Substitutions in a minibinder against a winged helix protein

The binder covers a mostly helical surface of an actinomycete winged helix DNA-binding domain-containing protein. Leucines and small residues form much of this patch, with polar loop residues on one side and arginines on the other. All structures and binding effects described here are computed, and none has been measured.

Target sequence: MSVTEPTADALPQLEQLLLDPTRLTIVSLVSATNWCEFAFVRANAQLSDSALSKQLTTLGGAGLVEIRKGYVGRRPRTWVRATPAGRERLRTHLAGLQQIADRAQQAAAGLPDDDTDPGTGTSAS

Starting binder sequence: SEAREVRQFHILLARVILNPEDPSRRALRRARAAYERLREIARRNPKYRFPEDARRRLERLFARL

The two are predicted to dock like this:
Amino acid sequence: MSVTEPTADALPQLEQLLLDPTRLTIVSLVSATNWCEFAFVRANAQLSDSALSKQLTTLGGAGLVEIRKGYVGRRPRTWVRATPAGRERLRTHLAGLQQIADRAQQAAAGLPDDDTDPGTGTSAS
Amino acid sequence: SEAREVRQFHILLARVILNPEDPSRRALRRARAAYERLREIARRNPKYRFPEDARRRLERLFARL
């Protein structure tokens, strides 16, 4: 039986591309549905057409999303979905963020109340 | 901001959608609250309308509460 200090916890592995809040939002959005229209993603991520296209190219190249282009009538349309790997990588990423948040809360709750020396008895207001 | 709230709501929803078998009741309640706020925002701003298949998935999950 290994009896170790809690400091043996490893940091969770996070997806570097998903540290960007915009990319995190995009993959979260498209993970909720099957094929998602470009216009829906653009509106909910608050991006221009060109900015979203660039983000989707980056996410597609990383294997997190799949992009499908076609037509509705004579209008070009773009659809996006999370790949199966993208959904799993997002799930793991979100779990890792929760672990970091949990550790930060534990650290704050467990902060020792240092001896209050007279010069540093600071109560921030 | 409304845009920042919408982003946060989608992230909260993804947490329960991706792990429907594992969500705690607390996680489901938080996701339901976020979903209801997103729906209210979408009533005022139709550009945020939630896709029907995603809505059905979420409501199935929330039925566990």
């Amino acid at each position: 039986m290994s009896v170790t200090e809690p400091t043996a916890d490893a940091l969770p592995q996070l997806e570097q591309l998903l540290l960007d809040p915009t990319r995190l939002t995009i993959v979260s959005l498209v993970s909720a549905t099957n094929w998602c229209e470009f216009a829906f993603v653009r509106a909910n991520a608050q991006l221009s057409d060109s900015a979203l296209s660039k983000q989707l190219t980056t996410l597609g190249g990383a294997g997190l999303v799949e992009i499908r282009k076609g037509y509705v009538g004579r209008r070009p349309r773009t659809w996006v979905r999370a790949t199966p790997a993208g959904r799993e990588r997002l799930r793991t990423h979100l779990a890792g963020l929760q672990q970091i948040a949990d550790r930060a809360q534990q650290a704050a709750a467990g902060l020792p109340d240092d001896d209050t020396d007279p010069g540093t008895g600071t109560s921030a207001s | 901001s409304e845009a920042r709230e919408v982003r946060q709501f989608h992230i909260l929803l993804a947490r329960v959608i991706l792990n429907p078998e594992d969500p705690s009741r607390r996680a489901l309640r938080r996701a339901r609250a976020a979903y209801e706020r997103l729906r209210e925002i979408a009533r005022r701003n139709p550009k945020y309308r939630f896709p029907e298949d995603a809505r059905r998935r979420l409501e199935r999950l929330f039925a566990r509460l």

The binder has 65 residues. Its first helix lies across the target from Asn44 and Gln46, past Ser28, to Arg91 and Leu94. The loop before its third helix and the start of that helix meet the target around Ala32, Thr33 and Phe40. Each variant is built on and compared with the parent sequence, meaning the best design up to that point. Substitutions are always in the binder.

1. Ala14Thr and Asp53Ser come together. Ala14, in the first helix, rests against the target's Ser28, while Asp53, in the third, contacts target Thr33 and hydrogen-bonds to the backbone of Asn34. Set against the parent sequence, this variant is predicted to bind far more weakly, and it is dropped. No reliable bound arrangement emerges. Branched threonine may crowd Ser28, or serine may be too short to reach Asn34, but the pair does not separate these possibilities.

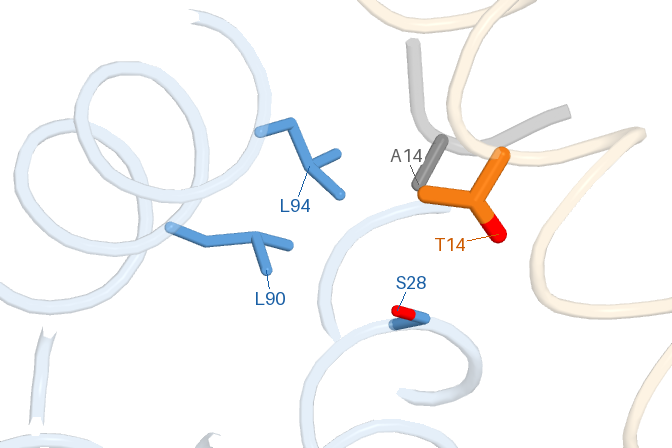
Ala14Thr beside target Ser28, Leu90 and Leu94, with the old side chain gray, the new one orange and target residues blue. Only one of the repeated predictions is pictured each time, with dashes for its possible hydrogen bonds; some don't hold up in repeat predictions, and the text doesn't count them.

2. Arg7His changes a first-helix residue that lies against the target's Thr25 and hydrogen-bonds to the backbone of Ala45. The variant's affinity is estimated to be much lower than that of the parent sequence, so Arg7 stays. Its position on the target becomes uncertain. Histidine is shorter, stiffer and usually uncharged, and probably cannot reproduce arginine's reach along this surface.

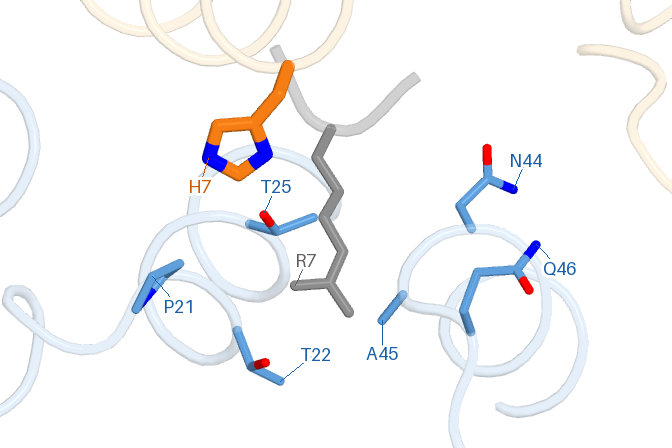
Arg7His, overlaid on the parent's pose, near target Thr25, Asn44, Ala45 and Gln46.

3. Phe50Met alters the loop before the third helix, where phenylalanine only grazes the target's Ala32 and Phe40. The model indicates a stronger interface, and this variant becomes the parent sequence. Met50 merely brushes Phe40, so direct contact does not explain the gain. The binder's Arg57 is no longer close to the like-charged target Arg87 in this structure, which may mean that flexible methionine lets the region settle differently.

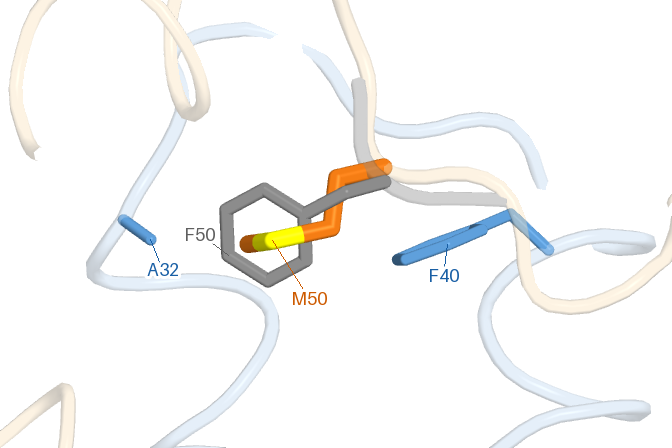
Phe50Met with target Ala32 and Phe40.

4. Pro20Ile and Lys47Ala change separate loops. Pro20, just after the first helix, sits against the target's Arg91, and Lys47 against its Ala43. Compared with the parent sequence, this variant is probably the weaker binder, and neither substitution is kept. Ile20 makes no lasting contact, and Ala47 only skims target Phe40, Ala43 and Asn44. Lost packing at either site, or the loss of proline's rigidity, could be responsible.

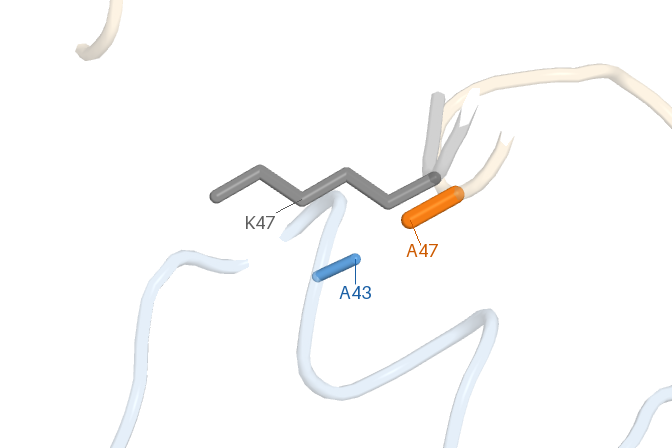
Lys47Ala beside target Ala43.

5. Ala14Leu puts a larger hydrophobic side chain where the binder's alanine meets target Ser28. Predicted binding deteriorates sharply, and the parent sequence is retained. The model cannot place the variant with confidence. Extra hydrophobic surface helps only where there is space for it, and the likely problem is that leucine holds the two helices apart.

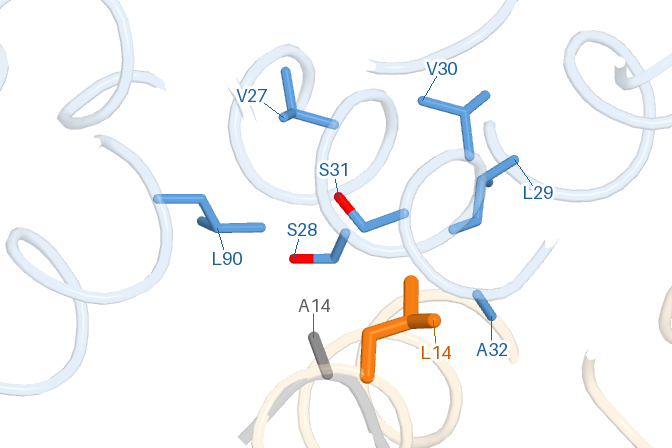
Ala14Leu, overlaid on the parent's pose, among target residues Val27 to Ala32 and Leu90.

6. Ala14Glu places an acidic side chain at the same contact with target Ser28. With this substitution, the binder is expected to bind far less tightly, so alanine remains. Again there is no dependable bound structure. Burying a charge may add a penalty, but threonine, leucine and glutamate are all larger than alanine, making lack of room the simplest shared explanation.

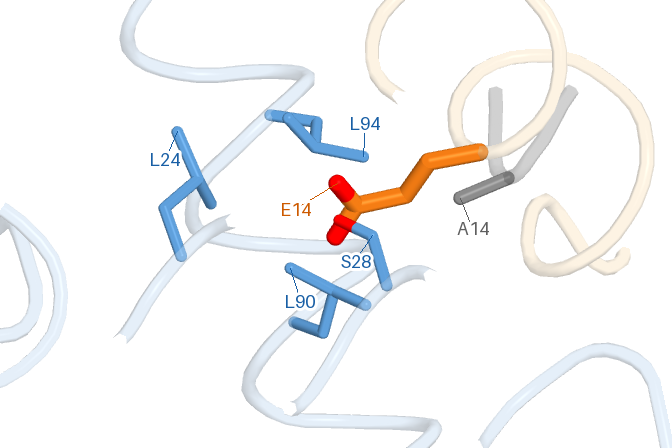
Ala14Glu, overlaid on the parent's pose, with target Leu24, Ser28, Leu90 and Leu94.

7. Ala54Ile enlarges a third-helix residue that rests on the target's Ala32. Against the parent sequence, the variant comes out weaker in the prediction and is set aside. Ile54 reaches target Thr33 and Phe40 as well as Ala32, and the binder's Tyr48 gains packing against Gln46, but its Pro51 loses contact with Thr33. Isoleucine seems to displace a neighbor that already fits, so a residue can touch more of the target without helping the whole.

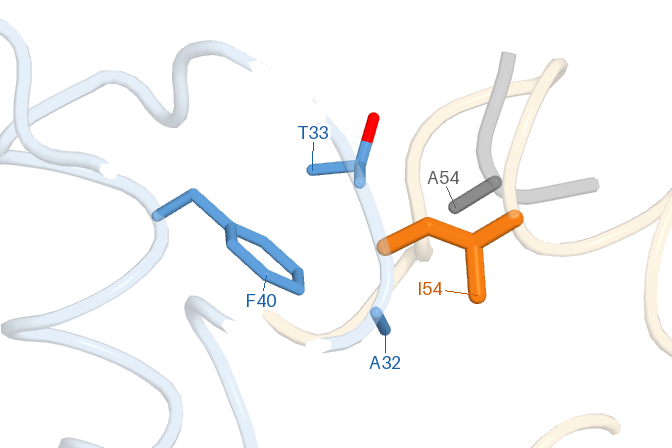
Ala54Ile with target Ala32, Thr33 and Phe40.

8. Lys47Leu is paired with Asp53Pro. Lys47 lies against the target's Ala43, while Asp53 packs against Thr33 and hydrogen-bonds to it and to the Asn34 backbone. The estimated affinity falls below that of the parent sequence, and the pair is discarded. Leu47 keeps the Ala43 contact and makes a backbone hydrogen bond to target Asn44, whereas Pro53 hardly meets Thr33. Proline's inability to supply aspartate's hydrogen bonds is a plausible cause, though it is not tested alone.

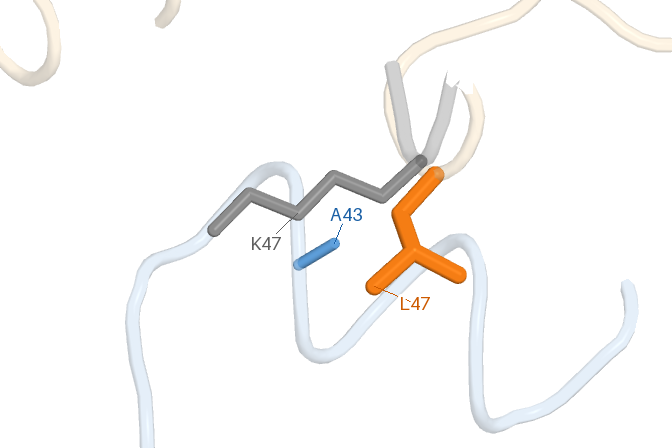
Lys47Leu beside target Ala43.

9. Val6Ile and Tyr48Lys both change residues that pack against the target's Asn44, one from the first helix and one from a loop. Tyr48 also hydrogen-bonds to target Gln46. According to the model, the pair strengthens the interface, and both substitutions enter the parent sequence. Ile6 stays on Asn44, while Lys48 lies along Ala43 and Asn44 and hydrogen-bonds to Asn44 through its own backbone. The Gln46 hydrogen bond disappears, as does the packing of binder Ala3 on Gln46 and of Lys47 on Ala43. A closer fit around Asn44 may outweigh these losses, but neither substitution can be credited separately.

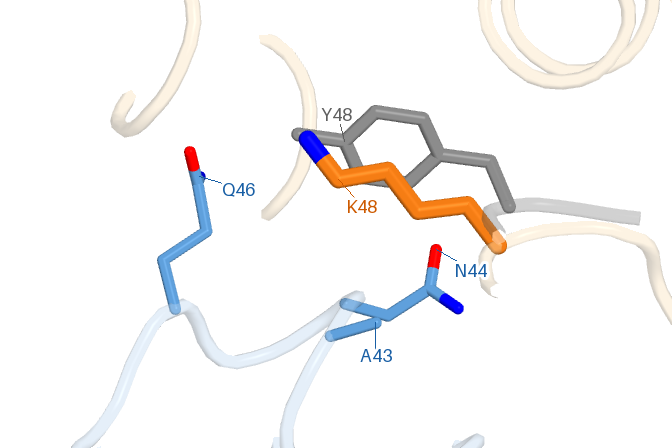
Tyr48Lys with target Ala43, Asn44 and Gln46.

10. Arg15Tyr changes a residue late in the first helix that touches the target's Leu94 and hydrogen-bonds to its backbone. This variant is probably a stronger binder than the parent sequence, and takes its place. Tyr15 gives up that hydrogen bond but packs against both Leu94 and Gln98. Nearby, the binder's Asn19 gains hydrogen bonds to the side chain and backbone of target Arg91. A broad aromatic ring appears to suit this helical face, and removing positive charge near the target's arginines may also help.

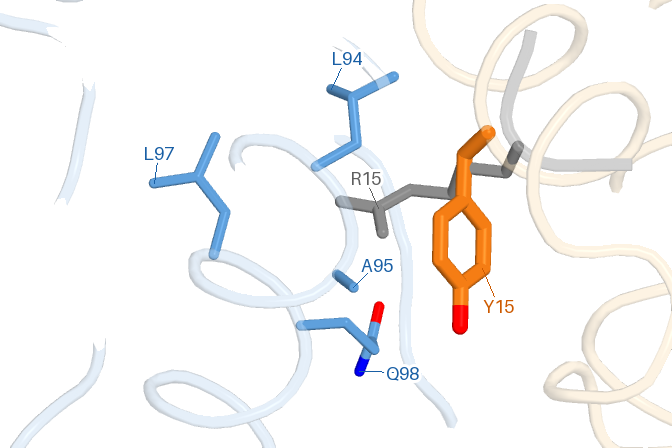
Arg15Tyr with target Leu94, Ala95, Leu97 and Gln98.

11. Arg57Met removes a positive charge from the third helix, which in the current parent sequence again lies close to the target's Arg87. Computed binding deteriorates greatly, so Arg57 stays. The variant finds no convincing placement, a result that relief of charge repulsion would not suggest. Arg57 hydrogen-bonds to the target's Ala32 backbone in the starting design and may have a polar role that methionine cannot fill, but its current contacts do not explain the loss.

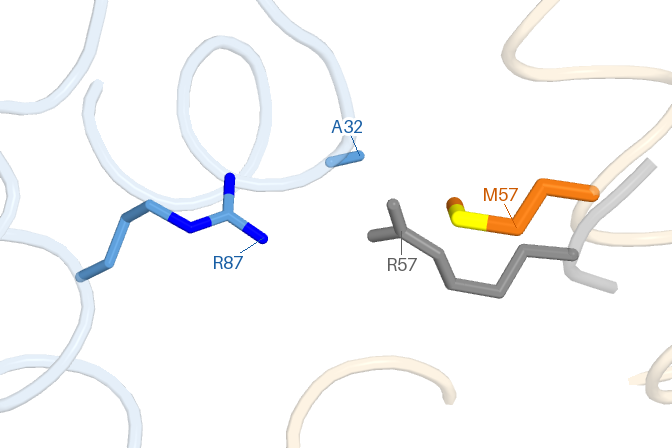
Arg57Met, overlaid on the parent's pose, near target Ala32 and Arg87.

12. Lys47Arg exchanges one basic residue for another in the loop, where lysine now only brushes the target's Ala39, Phe40, Ala43 and Asn44. The binder is expected to bind about as tightly as before, and the parent sequence is unchanged. Arg47 makes the same glancing contacts. At this edge of the interface, either long, positive side chain seems to serve.

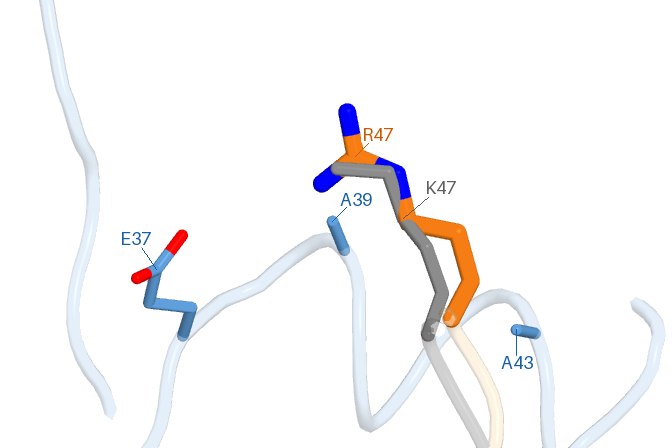
Lys47Arg near target Glu37, Ala39 and Ala43.

13. Asp53Gln lengthens and neutralizes the residue that packs against target Thr33 and hydrogen-bonds to Thr33 and the Asn34 backbone. The variant and the parent sequence are predicted to bind about equally, so aspartate is kept. Gln53 preserves all of these interactions. Hydrogen bonding with enough reach therefore seems to matter more than negative charge, which is consistent with the paired variants containing serine or proline here.

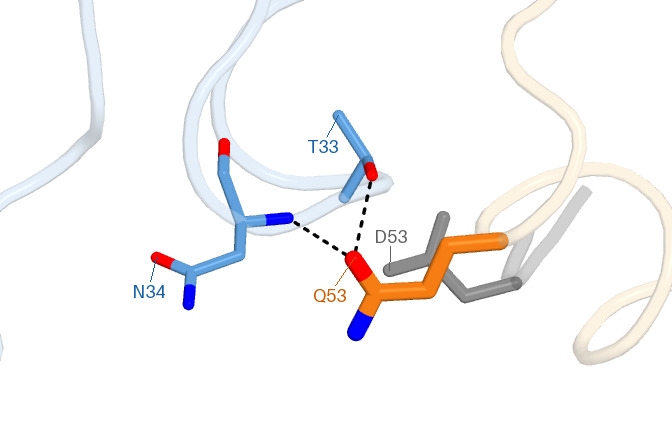
Asp53Gln with target Thr33 and Asn34.

14. Pro51Met replaces the loop residue that nestles against the target's Thr33 and Phe40. The estimated affinity is far below that of the parent sequence, and proline remains. No trustworthy complex is predicted. Proline offers a compact nonpolar ring and restrains the backbone leading into the third helix, and methionine probably sacrifices both the fit and the restraint.

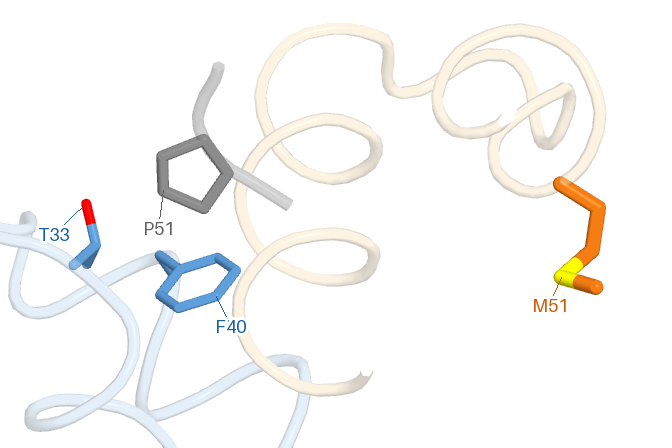
Pro51Met, overlaid on the parent's pose, with target Thr33 and Phe40.

15. Arg26His changes a residue in the binder's second helix that has no persistent contact with the target. The model leaves the strength of the interface essentially intact, and the substitution is not adopted. His26 makes no lasting contact either, so this position probably contributes little to recognition.

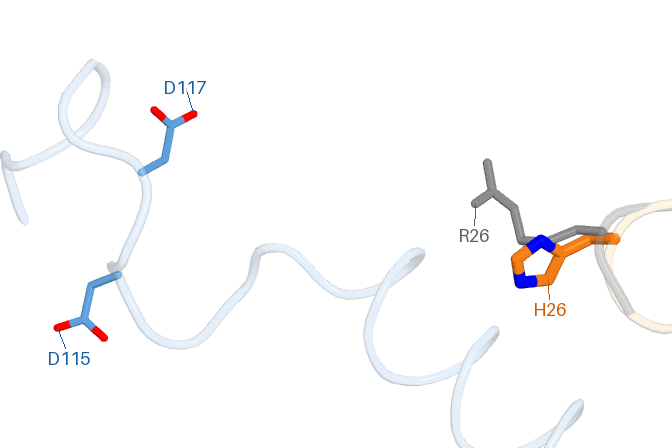
Arg26His with target Asp115 and Asp117.

16. Ala3Gln is combined with Arg57Trp. Ala3, at the start of the first helix, just grazes the target's Gln46, and Arg57 lies near its Arg87. Relative to the parent sequence, this variant is probably a much weaker binder, and it is dropped. Its bound position is unresolved. Because Arg57Met alone gives a similar result, losing arginine is the likelier cause, although a contribution from Gln3 cannot be excluded.

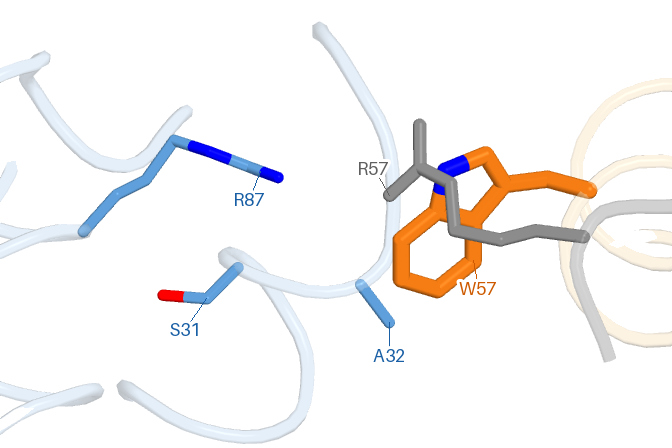
Arg57Trp, overlaid on the parent's pose, near target Ser31, Ala32 and Arg87.

17. Asn19Val changes the loop residue just beyond the first helix, which packs against the target's Arg91 and hydrogen-bonds to its side chain and backbone. Predicted binding deteriorates severely, so Asn19 is retained. The variant has no well-defined place on the target. Valine's side chain cannot form hydrogen bonds, and its branching may also strain the turn out of the helix.

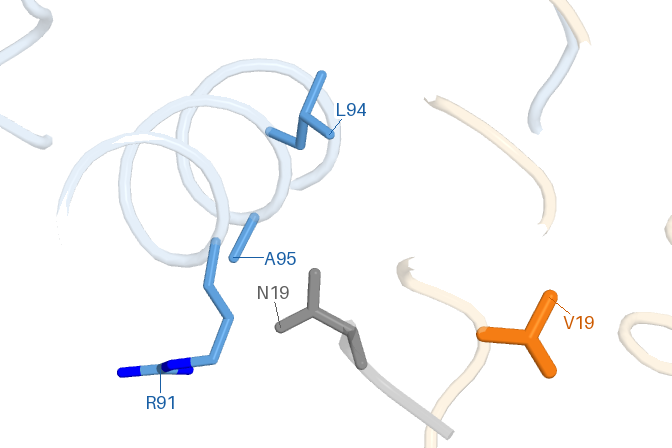
Asn19Val, overlaid on the parent's pose, with target Arg91, Leu94 and Ala95.

The best design overall is variant 10, which carries Val6Ile, Arg15Tyr, Tyr48Lys and Phe50Met. It is predicted to bind far better than the starting design, with a confidently modelled interface.

Final binder sequence: SEAREIRQFHILLAYVILNPEDPSRRALRRARAAYERLREIARRNPKKRMPEDARRRLERLFARL

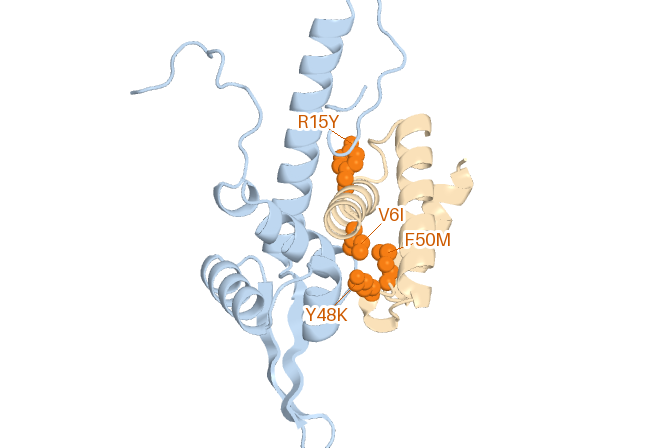
The final complex, with the target pale blue, the binder pale orange and the side chains that differ from the start shown as orange spheres.

The predictions favor a binder whose first helix lies close against this target, with small alanine at position 14 facing Ser28, long arginine at 7 along Thr25, and aromatic tyrosine at 15 over Leu94 and Gln98. Binder Ile11, Ile17 and Leu18 supply nonpolar packing and His10 hydrogen-bonds to target Asn44, though none of these is varied. Beyond the helix, the preference is for asparagine at 19, hydrogen-bonding to target Arg91.

Around target Asn44, the predictions favor the binder's Ile6 and Lys48 as a pair, with lysine or arginine acceptable at 47. Near target Ala32, Thr33 and Phe40, they favor methionine at 50, compact proline at 51, a hydrogen-bonding aspartate or glutamine at 53, and alanine at 54. They also favor keeping Arg57 despite the like charge nearby. The changes they discourage are added bulk at 14 and 54, loss of proline at 51, histidine at 7, and the nonpolar replacements tried at 19 and 57.